# Nanobody edits against a YcgR PilZN domain

The target is the type III secretion system flagellar brake protein YcgR PilZN domain-containing protein from Nitrospinota, possibly a single domain of it.

Target sequence: MAIESADIPFVMGQKVTATIRGEVFSVCIRGWLKGQYVITDLPKVGGDVYRVAPQTGVQIHFIKDGLFVNFKSSASYALAQAISLLVIEYPRNADMHNLRKFERFKANIPATFFMKKVIKNLKIPELSGISAQAGR

Starting nanobody, numbered sequentially along the chain: QVQLQESGGGLVQPGGSLRLSCAASGLTFSILFMSWYRQAPGKERELVATTLLDPSLTQYADSVKGRFTISRDNAKNTVSLQMNSLKPEDTAVYYCNLGVDSGFGTEEYWGQGTQVTVSS

In silico complex, binder last:
Amino acid sequence: MAIESADIPFVMGQKVTATIRGEVFSVCIRGWLKGQYVITDLPKVGGDVYRVAPQTGVQIHFIKDGLFVNFKSSASYALAQAISLLVIEYPRNADMHNLRKFERFKANIPATFFMKKVIKNLKIPELSGISAQAGR
Amino acid sequence: QVQLQESGGGLVQPGGSLRLSCAASGLTFSILFMSWYRQAPGKERELVATTLLDPSLTQYADSVKGRFTISRDNAKNTVSLQMNSLKPEDTAVYYCNLGVDSGFGTEEYWGQGTQVTVSS
């Protein structure tokens, strides 16, 4: 029996709330690869990039078509040169509240998405993977 | 501990307006979303409107779009629902709903409800 929960319904450009070290930011989703990473804008404070060290906790929440999504993850790295992006680990699970259908559940991403793809494809996860998945 | 108190319900003629308010007290955690639901006699409770911490993240039921507006007053920890062009089909008990980050997930709290009756 499959206990596969629903995928996290990311949409390119989806505005989300990111909470990092207790500070709240509004950023957009810029890309993802299931089981590997999610990419957002790098937050800014007063026009300056907000520095995010690897393994810093990152909480994301948003709503899409009545589905409230909330998950915690951790930063992998930030790009703060020619482009300003934050790369976080793809979450292992997420809380989902379907506010329209009064359904509440957790999305659990199978471990196979994390282990095989990360090991075989681990290189500097620059924007190439972003373009392949999000550049549509 | 967390308590929600709705107000602003009442009797109104078709085409009229009402403004519901929901005040939250006892908050110890961050509010993730605030919503209004309604339930007419003999029917299932339905989502009317929801708004997140970022108010640009707001959604409405199709049946109320263009007529109802949800808004949030962070200074008062209050969410409001402006209801215009009311129809008899809007008659229901309206419930405030709050989603809070408990550290272990999203916990929801509910108000006791306020009656809205649209009748000539």

All structures and binding effects here are model predictions, and experiments might show something different.

## 1. Gly105→Arg

The binder's Gly105, in CDR3, only grazes target Asp95. Relative to the starting design, Gly105→Arg is predicted to leave complex formation about unchanged, and it is not kept. The arginine also just brushes Asp95. No salt bridge forms, so the added charge seems to go unused.

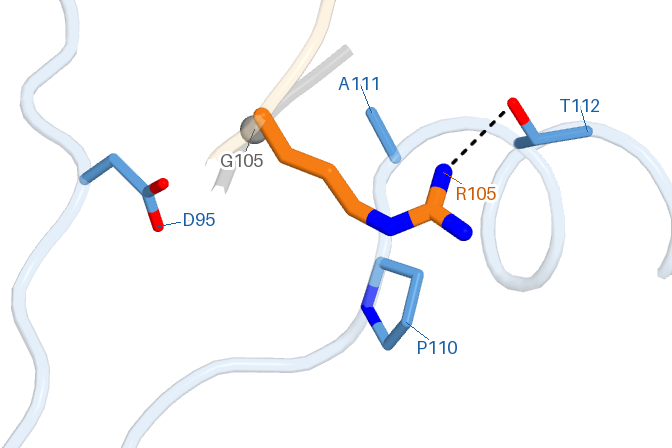
Gly105→Arg near target Asp95, Pro110, Ala111 and Thr112, with the old side chain gray, the new one orange and target residues blue. In every panel, a dashed line is a polar contact in that particular model; the discussion ignores those that don't recur across predictions.

## 2. Thr50→Gly

Thr50 in CDR2 rests against target Ile63 and Leu99. Swap in glycine and the nanobody ends up a far weaker binder in the prediction, with no reliable placement on the target. Removing the side chain probably leaves a hollow beside these hydrophobic residues and may loosen the binder's own strand.

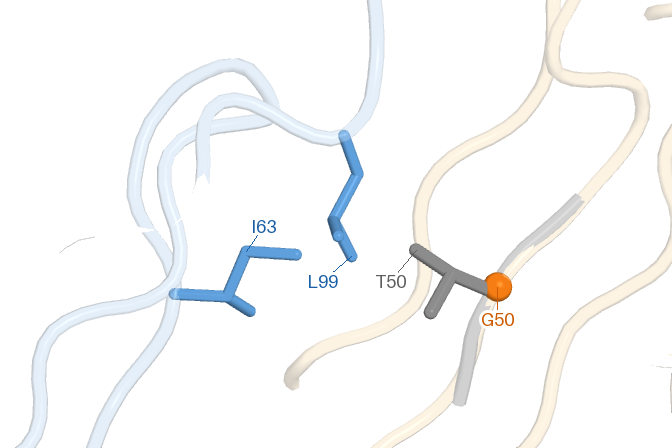
Thr50→Gly with target Ile63 and Leu99.

## 3. Glu108→Trp

Glu108 in CDR3 lies against target His97, hydrogen-bonds to it and forms a salt bridge with target Arg104. The Glu108→Trp edit compromises predicted affinity.

Tryptophan keeps the hydrogen bond and packs against target His97, Leu99, Phe102 and Arg104, while the binder's Tyr37 also reaches Phe102. The salt bridge is gone, however, and the wider packing apparently cannot make up for it.

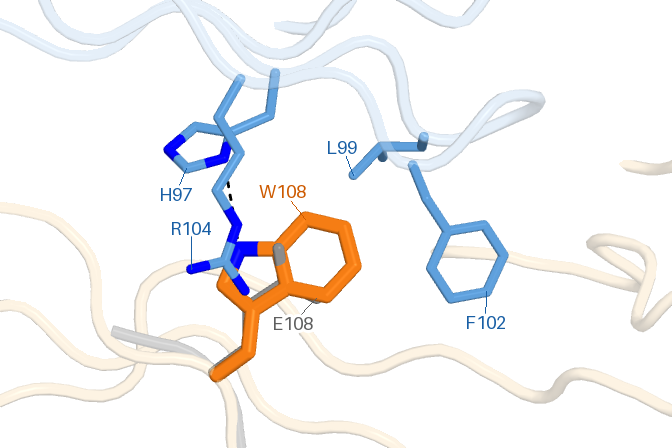
Glu108→Trp with target His97, Leu99, Phe102 and Arg104.

## 4. Leu32→Phe

Leu32 in CDR1 sits against target Phe68. Phenylalanine at this position yields a much looser predicted binder, and the mutant has no dependable pose. Although two aromatic rings can pair well, the space beside Phe68 may suit leucine's shape too closely to admit a rigid ring.

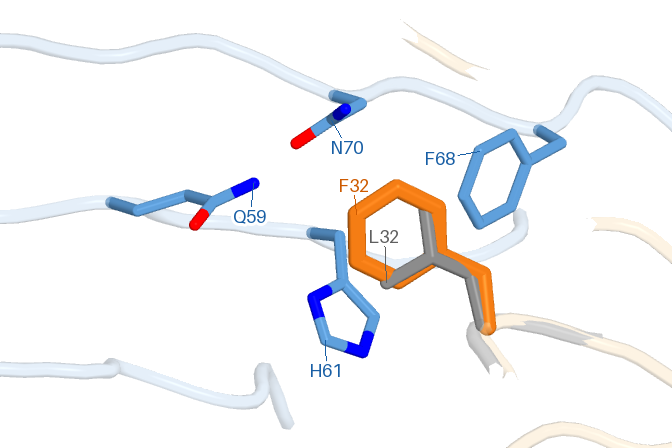
Leu32→Phe with target Gln59, His61, Phe68 and Asn70.

## 5. Asp101→Ser

Asp101 in CDR3 hydrogen-bonds to the target's Gln59. Relative to the working design, still the starting sequence, Asp101→Ser seems to disfavor the modelled complex. Serine makes only glancing contact with that glutamine. Shorter and uncharged, it is likely a poor substitute for the carboxylate as a hydrogen-bond acceptor.

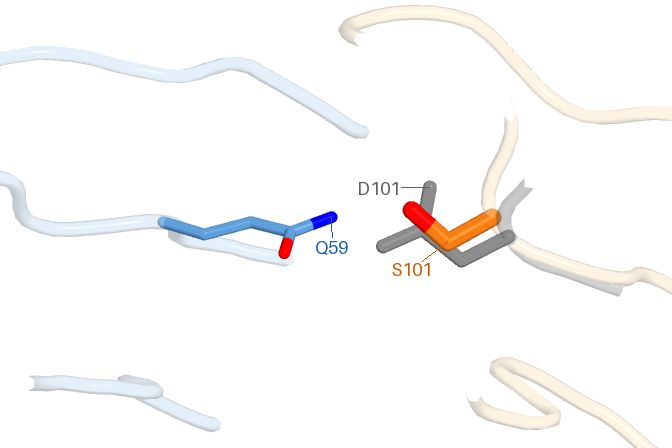
Asp101→Ser with target Gln59.

## 6. Phe33→Gln

Phe33 in CDR1 packs against target Phe68 and Leu99. With glutamine swapped in, binding is expected to be far weaker, and no trustworthy complex emerges. The ring spans two hydrophobic residues, and a flexible polar amide probably covers them poorly while being costly to bury.

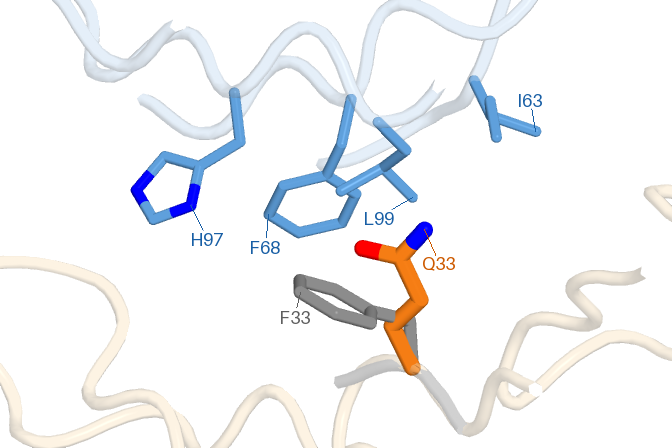
Phe33→Gln with target Ile63, Phe68, His97 and Leu99.

## 7. Ser56→Tyr

Ser56 in CDR2 forms a hydrogen bond with target Lys15. The Ser56→Tyr edit severely compromises predicted affinity, leaving the binder's position uncertain. Tyrosine also carries a hydroxyl, but much farther from the backbone, so it may overshoot the lysine or crowd the loop.

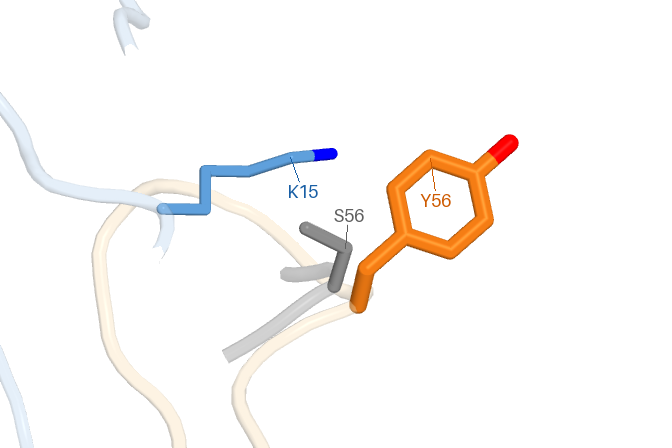
Ser56→Tyr with target Lys15.

## 8. Leu57→Met

Leu57 in CDR2 leans on target Lys15. Leu57→Met yields a tighter predicted binder, and this mutant becomes the working design.

Methionine retains the Lys15 contact and extends along the target strand to Val16 and Thr17. Elsewhere, the binder's Glu108 gains packing against target Arg104. The longer, unbranched side chain probably follows the strand's surface better than leucine can.

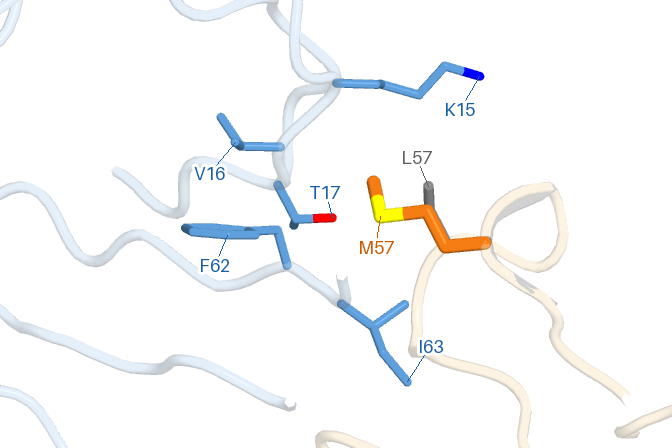
Leu57→Met with target Lys15, Val16, Thr17, Phe62 and Ile63.

## 9. Leu52→Phe

Leu52 in CDR2 nestles among target His61, Phe62, Ile63 and Phe68. Relative to the working design, Leu52→Phe is predicted to strongly disfavor complex formation, and no convincing pose is found. Leucine is already closely surrounded, so the larger ring likely lacks room.

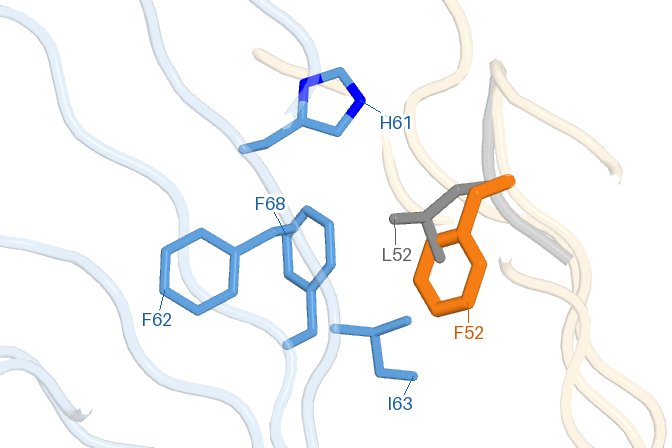
Leu52→Phe with target His61, Phe62, Ile63 and Phe68.

## 10. Asp101→His

In the working design, Asp101 hydrogen-bonds to target Gln59 and also makes a salt bridge with target Lys72. Swap in histidine and the modelled binding ends up far weaker, without a credible bound arrangement. Like serine, histidine removes the negative charge, and its bulk may add a further penalty.

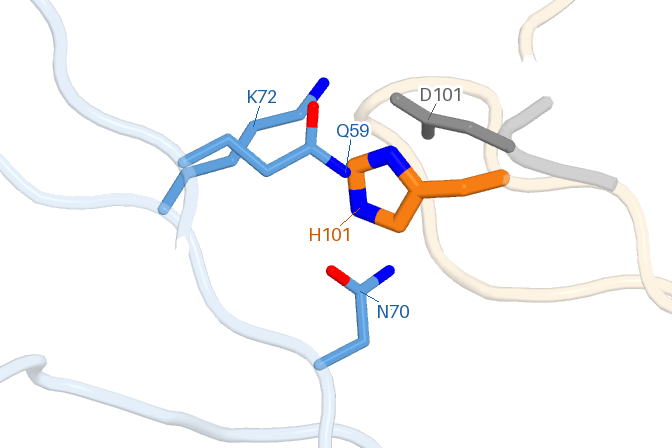
Asp101→His with target Gln59, Asn70 and Lys72.

## 11. Asp54→Arg

Asp54 in CDR2 hydrogen-bonds to target Ser26. The Asp54→Arg edit sharply reduces predicted affinity.

Arginine finds no lasting partner, and the pose shifts. The binder loses the hydrogen bonds from its Ser56 to target Lys15 and from its Phe104 backbone to target Lys106. In exchange, its Thr50 packs against target Ile63, and its Gln59 bonds to the backbone of target Ile63 and Asp65. A long, positive side chain probably cannot reproduce the short link to Ser26 and may be unwelcome near Lys15.

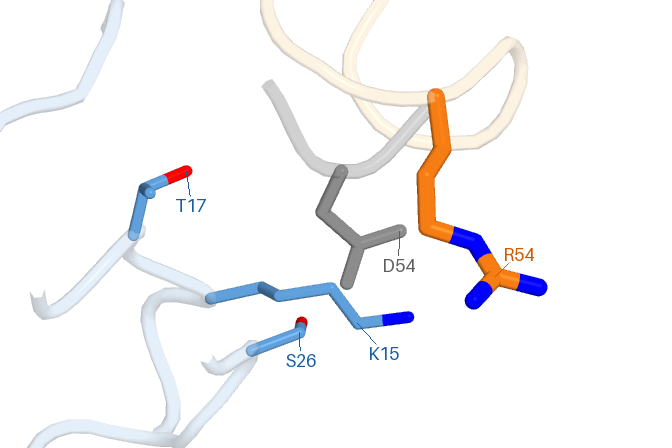
Asp54→Arg with target Lys15, Thr17 and Ser26.

## 12. Leu32→Pro

The working design still has Leu32 against target Phe68. Leu32→Pro yields a looser binder in the model.

Proline touches both Phe68 and His61 of the target, but the pose moves. The binder's Thr50 picks up target Ile63, while its Phe104 loses the backbone hydrogen bond to target Lys106. Proline may constrain CDR1 awkwardly, and together with the phenylalanine result this suggests that leucine's particular shape matters.

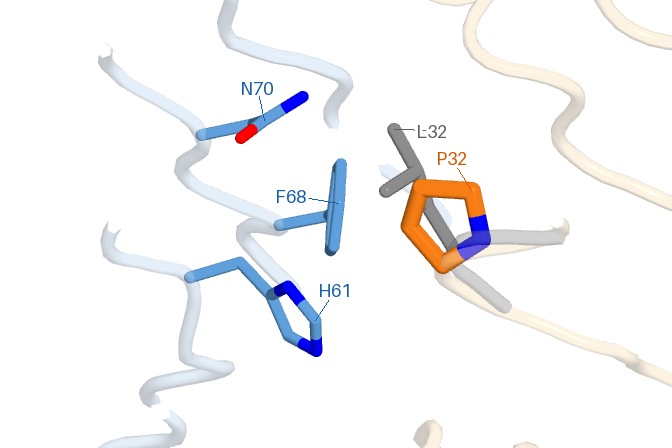
Leu32→Pro with target His61, Phe68 and Asn70.

## 13. Ser30→Arg

Ser30 in CDR1 has no consistent contact with the target. Relative to the working design, Ser30→Arg seems to favor the predicted complex, and it is carried forward alongside Met57.

Arginine hydrogen-bonds to the backbone of Gly22 in a target loop, and the backbone of the binder's Gly103 gains a hydrogen bond to target Lys72. The long side chain likely spans a gap that serine cannot, adding an anchor without giving up an existing contact.

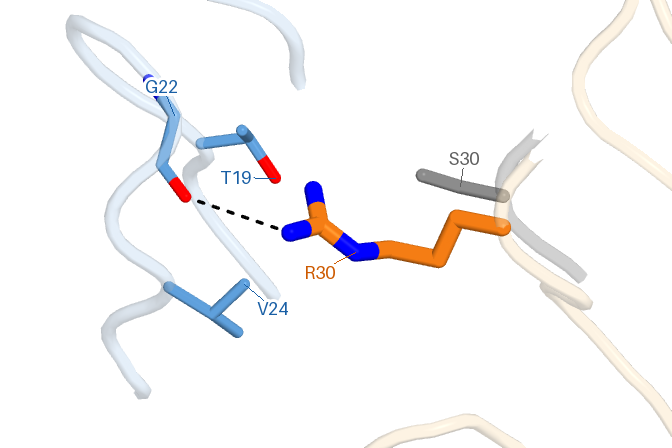
Ser30→Arg with target Thr19, Gly22 and Val24.

## 14. Gly105→Thr

Gly105 now lightly touches target Asn70 and Asp95. Swap in threonine and the mutant is expected to bind much like the working design, which stays as it is. Threonine merely skims target Asp95 and Lys106. As with arginine, the position appears to tolerate a side chain without making use of it.

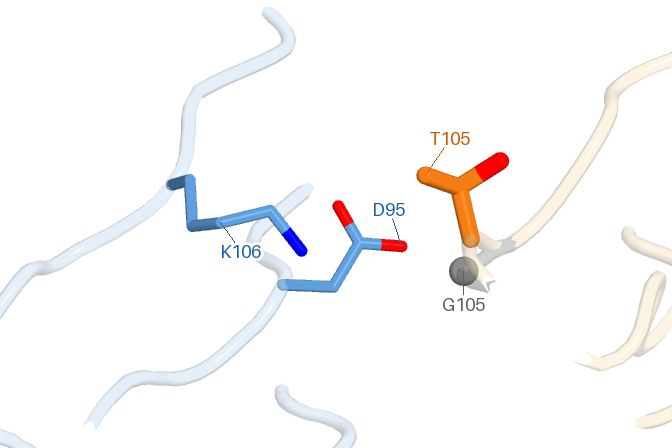
Gly105→Thr with target Asp95 and Lys106.

## 15. Glu108→Tyr

Glu108 packs against target His97 and Arg104, with a hydrogen bond to the first and a salt bridge to the second. The Glu108→Tyr edit greatly compromises predicted affinity.

Tyrosine preserves the packing and hydrogen bond but loses the salt bridge, and the binder shifts. Its Leu52 comes away from target Phe68, and backbone hydrogen bonds from its Gly103 to target Lys72 and its Thr106 to target His97 disappear. Both aromatic replacements point to the charge pair as important for holding this pose.

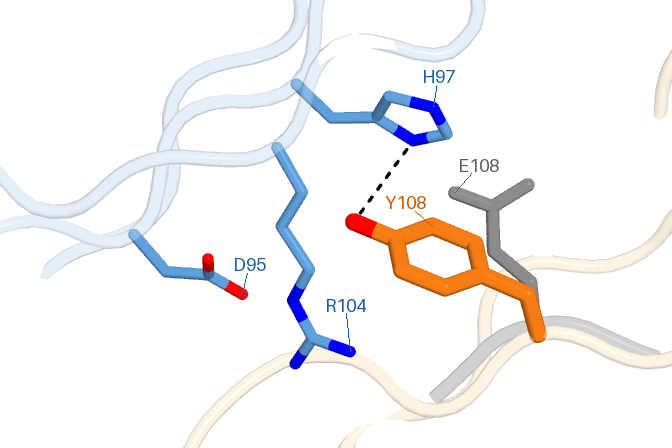
Glu108→Tyr with target Asp95, His97 and Arg104.

## Final design

The best design combines Leu57→Met and Ser30→Arg. It is predicted to bind far better than the start, with moderate confidence in the modelled interface.

Final sequence: QVQLQESGGGLVQPGGSLRLSCAASGLTFRILFMSWYRQAPGKERELVATTLLDPSMTQYADSVKGRFTISRDNAKNTVSLQMNSLKPEDTAVYYCNLGVDSGFGTEEYWGQGTQVTVSS

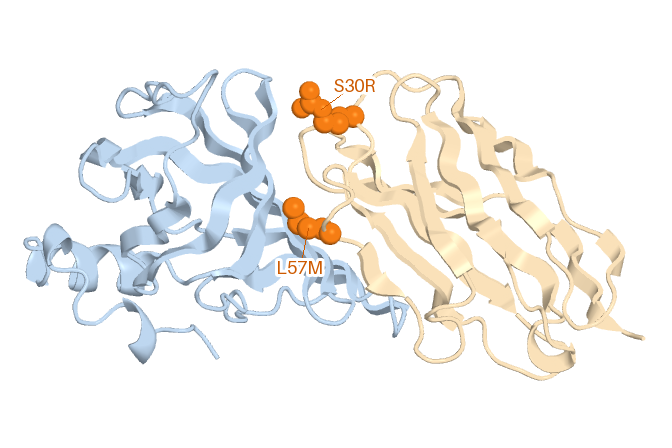
The whole final complex, with the target pale blue, the binder pale orange and the side chains that differ from the start as orange spheres.

## What this target wants from a binder

The predictions favor closely fitted, largely hydrophobic packing over target Ile63, Phe68 and Leu99. The binder supplies it with leucines at 32 and 52, an aromatic ring at 33 and threonine at 50. Avoid enlarging either leucine to phenylalanine, placing proline at 32, putting glutamine at 33 or stripping the side chain from 50.

Around this patch, the predictions favor short or acidic polar partners on the binder: Asp54 for target Ser26, Ser56 for target Lys15, Asp101 for target Gln59 and Lys72, and Glu108 for target His97 and Arg104. Avoid bulky replacements or loss of these negative charges, even when the substitute touches more of the target.

The predicted gains come from longer reach where contact was sparse, with binder Met57 along the target's Lys15 to Thr17 strand and binder Arg30 at the target's Gly22 backbone. Binder position 105 accepts arginine or threonine without clear benefit. Framework residues Tyr37, Leu47 and Trp110 also meet the target around Leu99, Arg100 and Phe102, and binder Thr106 bonds to target Asn70, Asp95 and His97, but their preferences remain untested.